The target is a response regulatory domain-containing protein from Chloroflexota, and this sequence may be just one domain of it: MTQNSENPLALIIEDDPDAATIFSQALQAAEFEVETATTGTQALERLKYTAPAVVILDMHLPYVAGADILDYINTEPRLMKTQVIIITGDHELANDPALQQQGRVIQILVKPVIYSRLHDLAQLLKLSIKGGTP

The binder is a nanobody, numbered sequentially along its chain, and it starts as: QVQLVESGGGSAQPGGSLRLSCAVSGSNFIIFLMGWFRQAPGKQRELVARIFVRNGFTNYADSVKGRFTISRDNGWNTVYLQSNSLKPEDSAVYYCNVYVDNLITGEFTEYWGQGTQVTVSS

Modelled complex:
Amino acid sequence: MTQNSENPLALIIEDDPDAATIFSQALQAAEFEVETATTGTQALERLKYTAPAVVILDMHLPYVAGADILDYINTEPRLMKTQVIIITGDHELANDPALQQQGRVIQILVKPVIYSRLHDLAQLLKLSIKGGTP
Amino acid sequence: QVQLVESGGGSAQPGGSLRLSCAVSGSNFIIFLMGWFRQAPGKQRELVARIFVRNGFTNYADSVKGRFTISRDNGWNTVYLQSNSLKPEDSAVYYCNVYVDNLITGEFTEYWGQGTQVTVSS
Repeated sequence: MTQNSENPLALIIEDDPDAATIFSQALQAAEFEVETATTGTQALERLKYTAPAVVILDMHLPYVAGADILDYINTEPRLMKTQVIIITGDHELANDPALQQQGRVIQILVKPVIYSRLHDLAQLLKLSIKGGTP
Repeated sequence: QVQLVESGGGSAQPGGSLRLSCAVSGSNFIIFLMGWFRQAPGKQRELVARIFVRNGFTNYADSVKGRFTISRDNGWNTVYLQSNSLKPEDSAVYYCNVYVDNLITGEFTEYWGQGTQVTVSS
């Protein structure tokens, strides 16, 4: 494996393997290094040992709720620069004031999410990854 | 559907201040990224400052750090550039730039303002 410390890390948290593949390909095309977690438990374990620049979070997870993952990211000082993109099929959740107030969440995308939309967002996100902290 | 109205340009003395504003109006979109670029005669357009609207993350060109501050209003429809300690090399046409998440097409769409002149005496 070629070590490229300049490519930012993306963690994709998605239990649907077809969706995870599409999201992974979109982020890789935007020159992110990609890891995938298929359960909330796996995602929390990876977040203990990595500091992704961006987390792609599907809120529909079987064991650990997406809100618990958001809470961990928000409260862990090591992850202060981690930004979150939420993907959900629930329009009511997308408009939930509590979710809208999460400071790490940079965008909420309502399913279906196609490759080009996530790729475009990833390209735009890279503009800020090397920048300052709010 | 999206309209940008820039204001706040004009003339200043070295060391002076100007505040640029860009108001975004329209429907069926959510603003994702807002910012300012500038272009001096004979030069390429360059980033001055940008802000990710939802989380407030900012980027600044090295040439303006510490002197310029980008901000947004509470409604996230207007972006400001507070430009302090102005220098003659800050003279340029300043352009508002926004990316919106178009709720009809599901695509990010880029919009540019018409530009506002900033002139700092040499």

The site on the target combines a helical stretch bearing Arg117, Leu121, Leu124, Leu127 and Ser128 with strand residues Gln83 and Gln107 and nearby Ile106. Every structure and outcome here is a model's prediction, and none comes from an experiment. Mutations are always in the binder, and each mutant is compared with the reference, the best design up to that point.

What do p.Arg54Gly and p.Asn55Ser do in CDR2? Arg54 hydrogen-bonds to the target's Gln100, Asn55 to its Gln83, and both lean on its Ile106. The mutant is predicted to bind worse, so the starting design stays. It has no reliable pose, but shorter side chains plausibly cannot reach those partners.

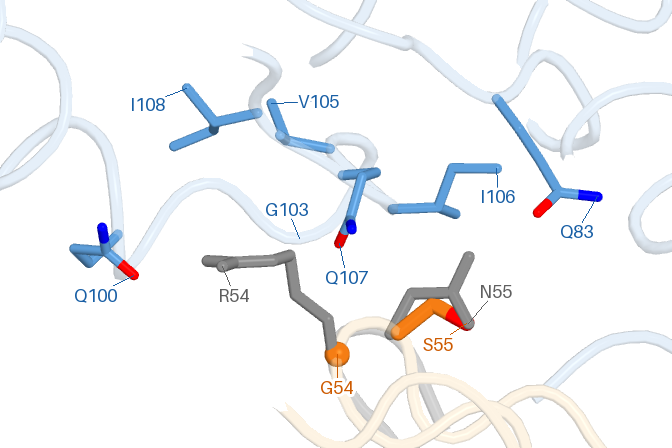
p.Arg54Gly and p.Asn55Ser, overlaid on the reference pose near target Gln83, Gln100 and Ile106, with old side chains gray, new ones orange and target residues blue. Only one of the repeated predictions is pictured each time, with dashes for its possible hydrogen bonds; the description keeps to bonds found in a majority of the models.

How about p.Arg50Lys with p.Phe108Tyr? Arg50 in CDR2 rests on the target's Leu127, while Phe108 in CDR3 covers its Asp120, Leu121 and Leu124. Computed binding goes down, and both are dropped. The complex is too uncertain to read, though an added hydroxyl might sit poorly beside leucines.

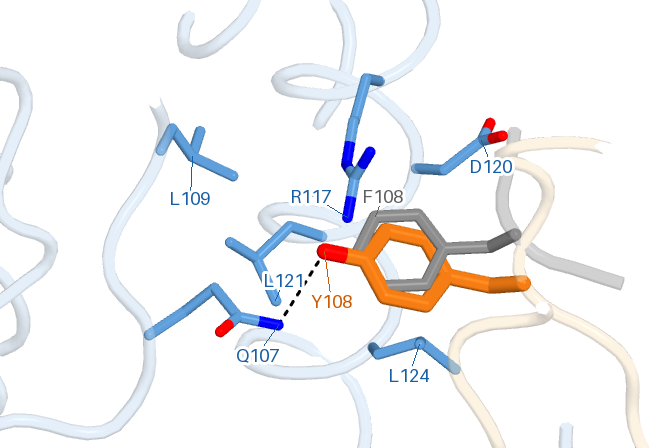
p.Phe108Tyr with target Asp120, Leu121 and Leu124.

What happens with p.Tyr99Arg and p.Asp101His in CDR3? Tyr99 touches the target's Leu124, and Asp101 hydrogen-bonds to its Gln107 and forms a salt bridge with its Arg117. This is a poorer predicted binder and is set aside. No dependable pose emerges, but histidine cannot supply the negative charge that pairs with Arg117.

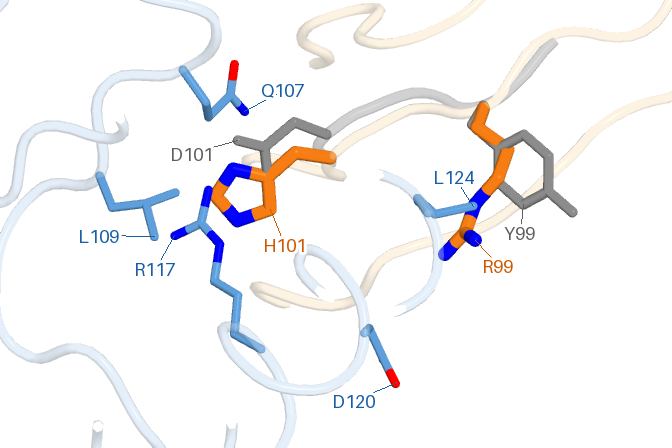
p.Tyr99Arg and p.Asp101His, overlaid on the reference pose near target Gln107, Arg117 and Leu124.

What about p.Met34Ser and p.Gly106Tyr? Met34 in CDR1 makes no lasting target contact, and Gly106 in CDR3 only grazes the target's Arg117. The pair is predicted to strengthen binding greatly, and this becomes the reference. Tyr106 now lies against Arg117, and the binder's Leu33 picks up the target's Leu124. Aromatic rings pair well with arginine, a likely reason for the gain, although Ser34 could help indirectly without touching the target.

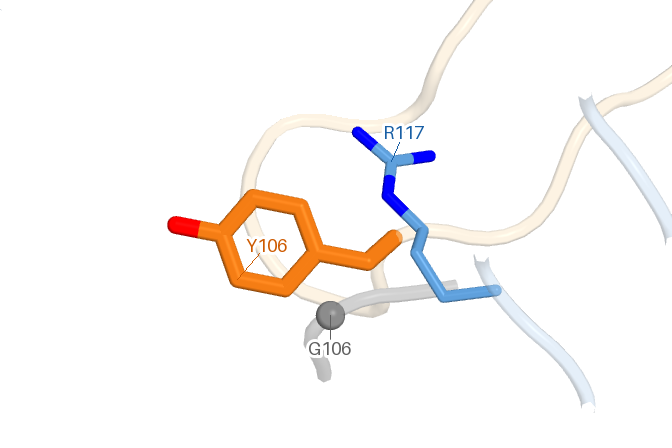
p.Gly106Tyr with target Arg117.

How does this new reference take p.Arg54Ile and p.Tyr99Arg? Arg54 now hydrogen-bonds to the target's Gln100 and Gln107 and contacts its Val105 and Ile106, while Tyr99 spans its Leu124 and Leu127. The mutant is predicted to bind far more weakly and is discarded. Its placement is uncertain, but isoleucine has no side-chain hydrogen-bond donor, and arginine would bring charge to a greasy patch.

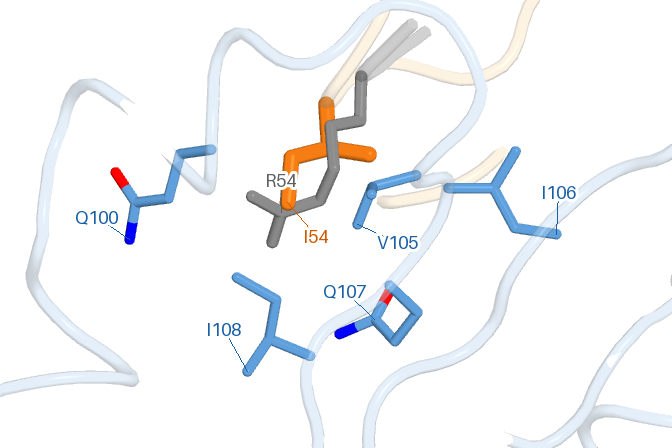
p.Arg54Ile with target Gln100, Val105, Ile106 and Gln107.

What does p.Phe57Ile do alone? This CDR2 ring sits against the target's Gln83. The mutation is predicted to weaken binding, so Phe57 stays. Isoleucine still reaches Gln83, but the binder's Leu33, Phe52 and Asn59 lose their holds on the target's Leu124, Leu125 and Ser128, respectively. The ring may help seat its neighbours.

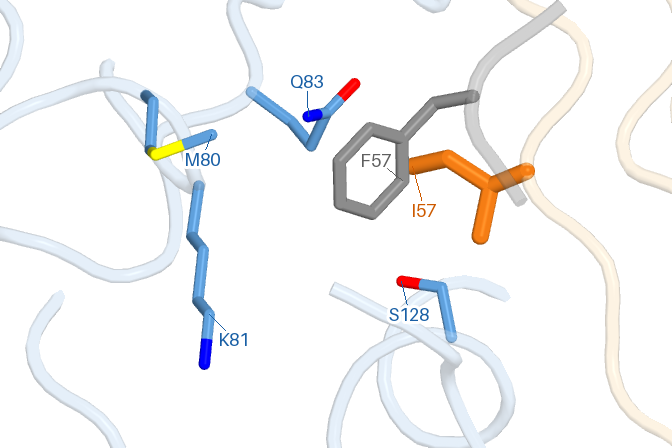
p.Phe57Ile with target Lys81, Gln83 and Ser128.

And p.Tyr99Phe with p.Asp101Ala? Tyr99 lies on the target's Leu124 and Leu127, and Asp101 engages its Gln107 and Arg117. Computed binding goes down sharply, and the reference stands. There is no trustworthy pose to inspect. Losing the aspartate's charge is the obvious suspect, though the missing tyrosine hydroxyl may matter too.

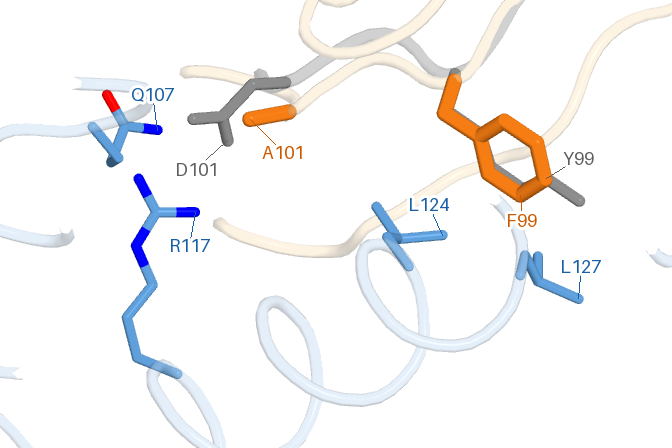
p.Tyr99Phe and p.Asp101Ala, overlaid on the reference pose near target Gln107, Arg117, Leu124 and Leu127.

What comes of p.Phe32Met in CDR1? Phe32 nestles against the target's Gln107, Leu121 and Leu124. The mutant is a much poorer predicted binder and is not kept. Methionine retains Gln107 and Leu124 but misses Leu121, and the binder's Asn59 loses its hydrogen bond to the target's Ser128. A flexible chain probably fills this space less well than a broad ring.

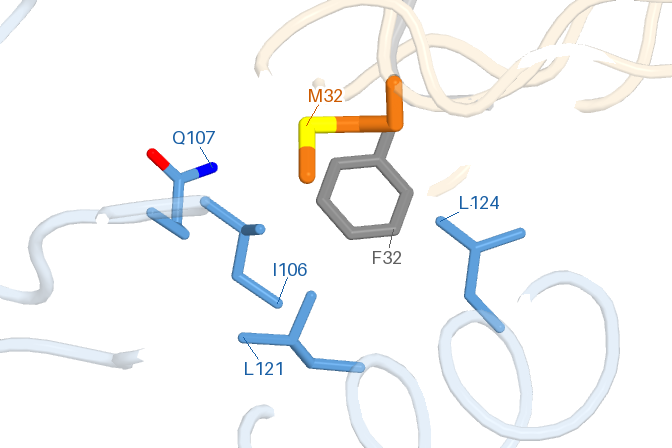
p.Phe32Met with target Gln107, Leu121 and Leu124.

What about p.Phe52Leu in CDR2? Phe52 contacts the target's Ile106, Leu125 and Ser128. This mutant is predicted to bind more tightly and takes over as the reference. Leu52 sits against Gln83 and Ser128. The binder's Leu33 gains the target's Leu127 and Ser128, and Arg54 bonds to the backbone of Ile106, although Asn59 gives up its bond to Ser128. The smaller side chain may let the loops settle closer.

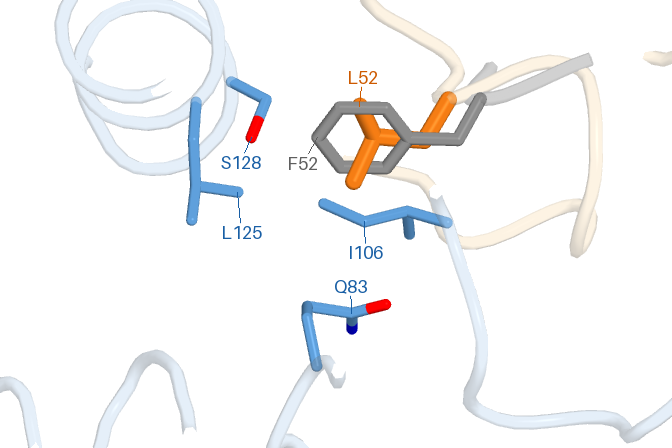
p.Phe52Leu with target Gln83, Ile106, Leu125 and Ser128.

How does p.Phe32Asn fare? In the current reference, Phe32 meets the target's Ile106, Leu121 and Leu124. Predicted binding is far worse, so phenylalanine remains. The model cannot place this mutant with confidence, but a small polar amide seems ill suited to such hydrophobic neighbours.

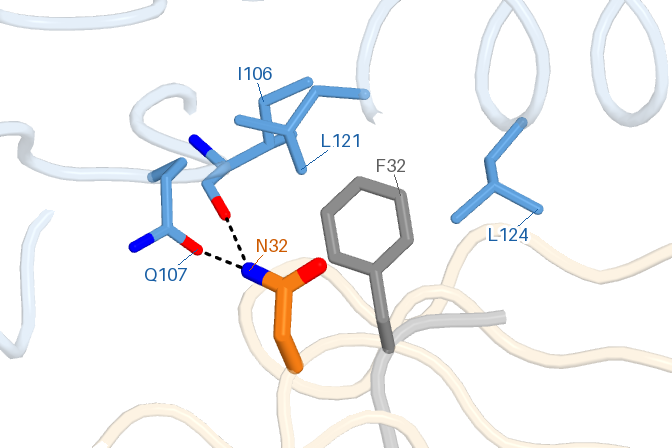
p.Phe32Asn with target Ile106, Leu121 and Leu124.

What follows from p.Arg50Val and p.Leu52Val? Arg50 lies along the target's Leu127 and hydrogen-bonds to its backbone, while Leu52 touches the target's Gln83 and Ser128. The pair is predicted to weaken binding severely and is dropped. Val50 contacts Ser128 instead, and Val52 shifts to Ile106. Asn59 gains a bond to the backbone of the target's Ile129, which apparently cannot offset the lost reach and the missing bond to Leu127.

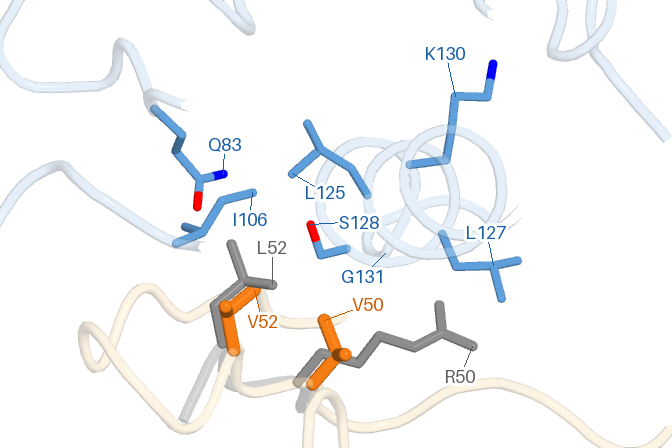
p.Arg50Val and p.Leu52Val with target Gln83, Ile106, Leu127 and Ser128.

What if p.Phe32Leu comes with p.Arg50Tyr? Phe32 rests among the target's Ile106, Leu121 and Leu124, and Arg50 grips its Leu127. Computed binding goes down steeply, leaving the reference unchanged. Leu32 only brushes its surroundings, and Tyr50 touches Leu127 without the backbone bond. The binder's Leu33 also loses Leu127, and Arg54 its bond to Ile106. Either mutation could be loosening the fit.

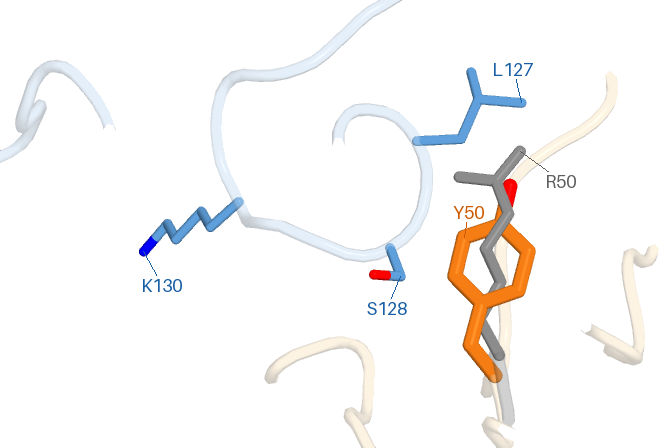
p.Arg50Tyr with target Leu127, Ser128 and Lys130.

How about p.Arg50Leu with p.Leu52Phe, which restores the original ring? Arg50 holds the target's Leu127 backbone, and Leu52 adjoins its Gln83 and Ser128. The mutant is predicted to bind worse and is left behind. Leu50 contacts Leu127 and Ser128 but cannot make the hydrogen bond, and Phe52 returns to its earlier partners. The binder's Leu33 loses Ser128, and Arg54 its bond to the target's Gln100 backbone. Undoing the earlier gain at 52 probably explains some of the drop.

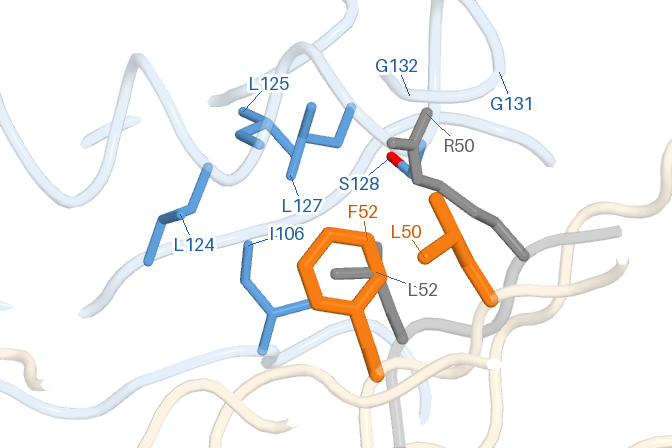
p.Arg50Leu and p.Leu52Phe with target Ile106, Leu125, Leu127 and Ser128.

What do p.Arg54Lys and p.Thr58Ala bring to CDR2? Arg54 bonds to the backbone of the target's Gln100 and Ile106 and leans on Ile106, while Thr58 has no stable target contact. The result is a better predicted binder and the new reference. Lys54 bonds to the backbone of Gln100 and Val105 and still touches Ile106. The binder's Asn55 gains the target's Gly103, while Phe57 leaves Gln83. Lysine's compact charged tip may fit these carbonyls better, though Ala58 could also contribute.

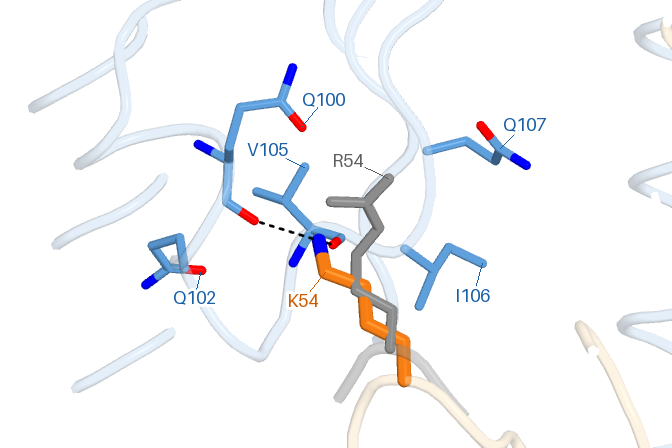
p.Arg54Lys with target Gln100, Val105 and Ile106.

What is the effect of p.Phe32Ala? The ring still sits against the target's Ile106, Leu121 and Leu124. The mutant is predicted to bind much more weakly and is not retained. Ala32 reaches only Leu124, and the binder's Asn55, Tyr99 and Phe108 lose contact with the target's Gly103, Leu124 and Arg117, respectively. A cavity here seems to unsettle the wider interface.

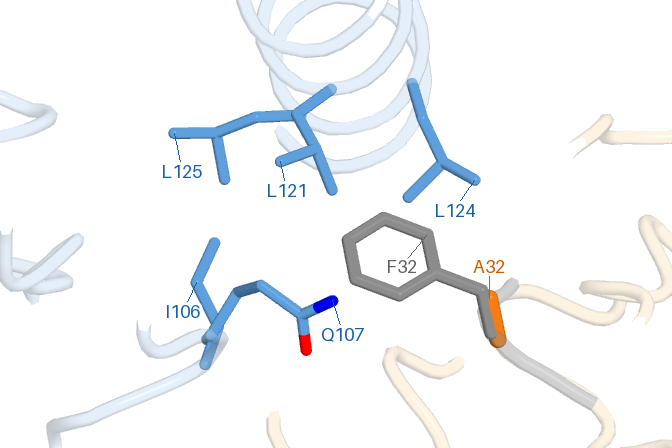
p.Phe32Ala with target Ile106, Leu121 and Leu124.

What about p.Leu52Thr with p.Asn59Thr? Leu52 now contacts the target's Gln83, Leu125 and Ser128, and Asn59 bonds to the Ser128 backbone. Computed binding goes down a long way, and neither is kept. Thr52 moves to the target's Ile106, and Thr59 merely skims Ser128 and Gly131. The binder's Lys54 and Asn55 lose their bonds to the Val105 and Gly103 backbones, though Asn55 gains Ile106. Threonine may be too short at either position.

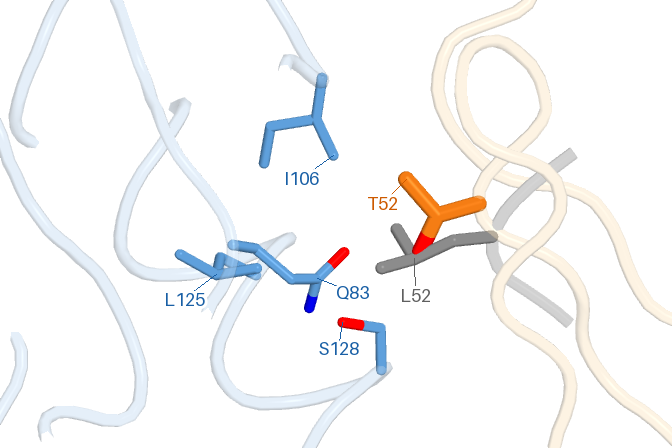
p.Leu52Thr with target Gln83, Ile106, Leu125 and Ser128.

The best design overall carries p.Met34Ser, p.Phe52Leu, p.Arg54Lys, p.Thr58Ala and p.Gly106Tyr. It is predicted to bind far better than the start, with a confidently modelled interface: QVQLVESGGGSAQPGGSLRLSCAVSGSNFIIFLSGWFRQAPGKQRELVARILVKNGFANYADSVKGRFTISRDNGWNTVYLQSNSLKPEDSAVYYCNVYVDNLITYEFTEYWGQGTQVTVSS

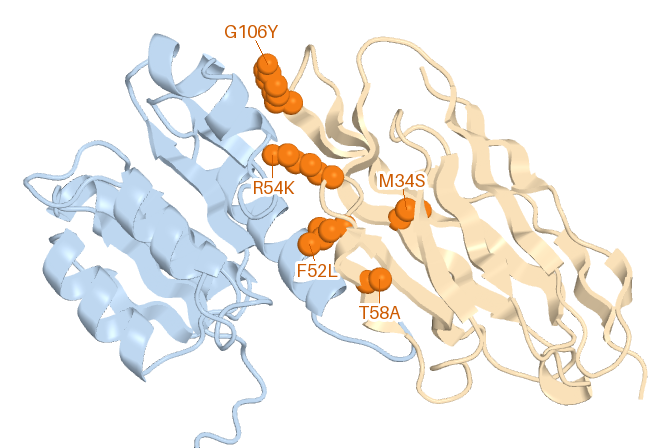
The whole final complex, with the target pale blue, the binder pale orange and side chains that differ from the start as orange spheres.

So what does this target want? The predictions favor hydrophobic cover for its Ile106 and helical leucines, above all from the binder's Phe32, supported by Leu33, Tyr99 and Phe108. They prefer leucine to phenylalanine at binder position 52, and phenylalanine to isoleucine at 57.

Around that core, the favored design offers hydrogen-bond donors to the target's backbone: Arg50 to Leu127, Lys54 to Gln100 and Val105, Asn55 to Gly103, and Asn59 to Ser128. It meets the target's Arg117 with an acid at binder position 101 and an aromatic ring at 106.

The clearest thing to avoid is trading Phe32 for a smaller, flexible or polar side chain. The predictions also disfavor replacing Arg50, Tyr99 or Asp101, removing the charge at 54, and putting valine or threonine at 52, though these warnings all come from paired mutations and are less certain.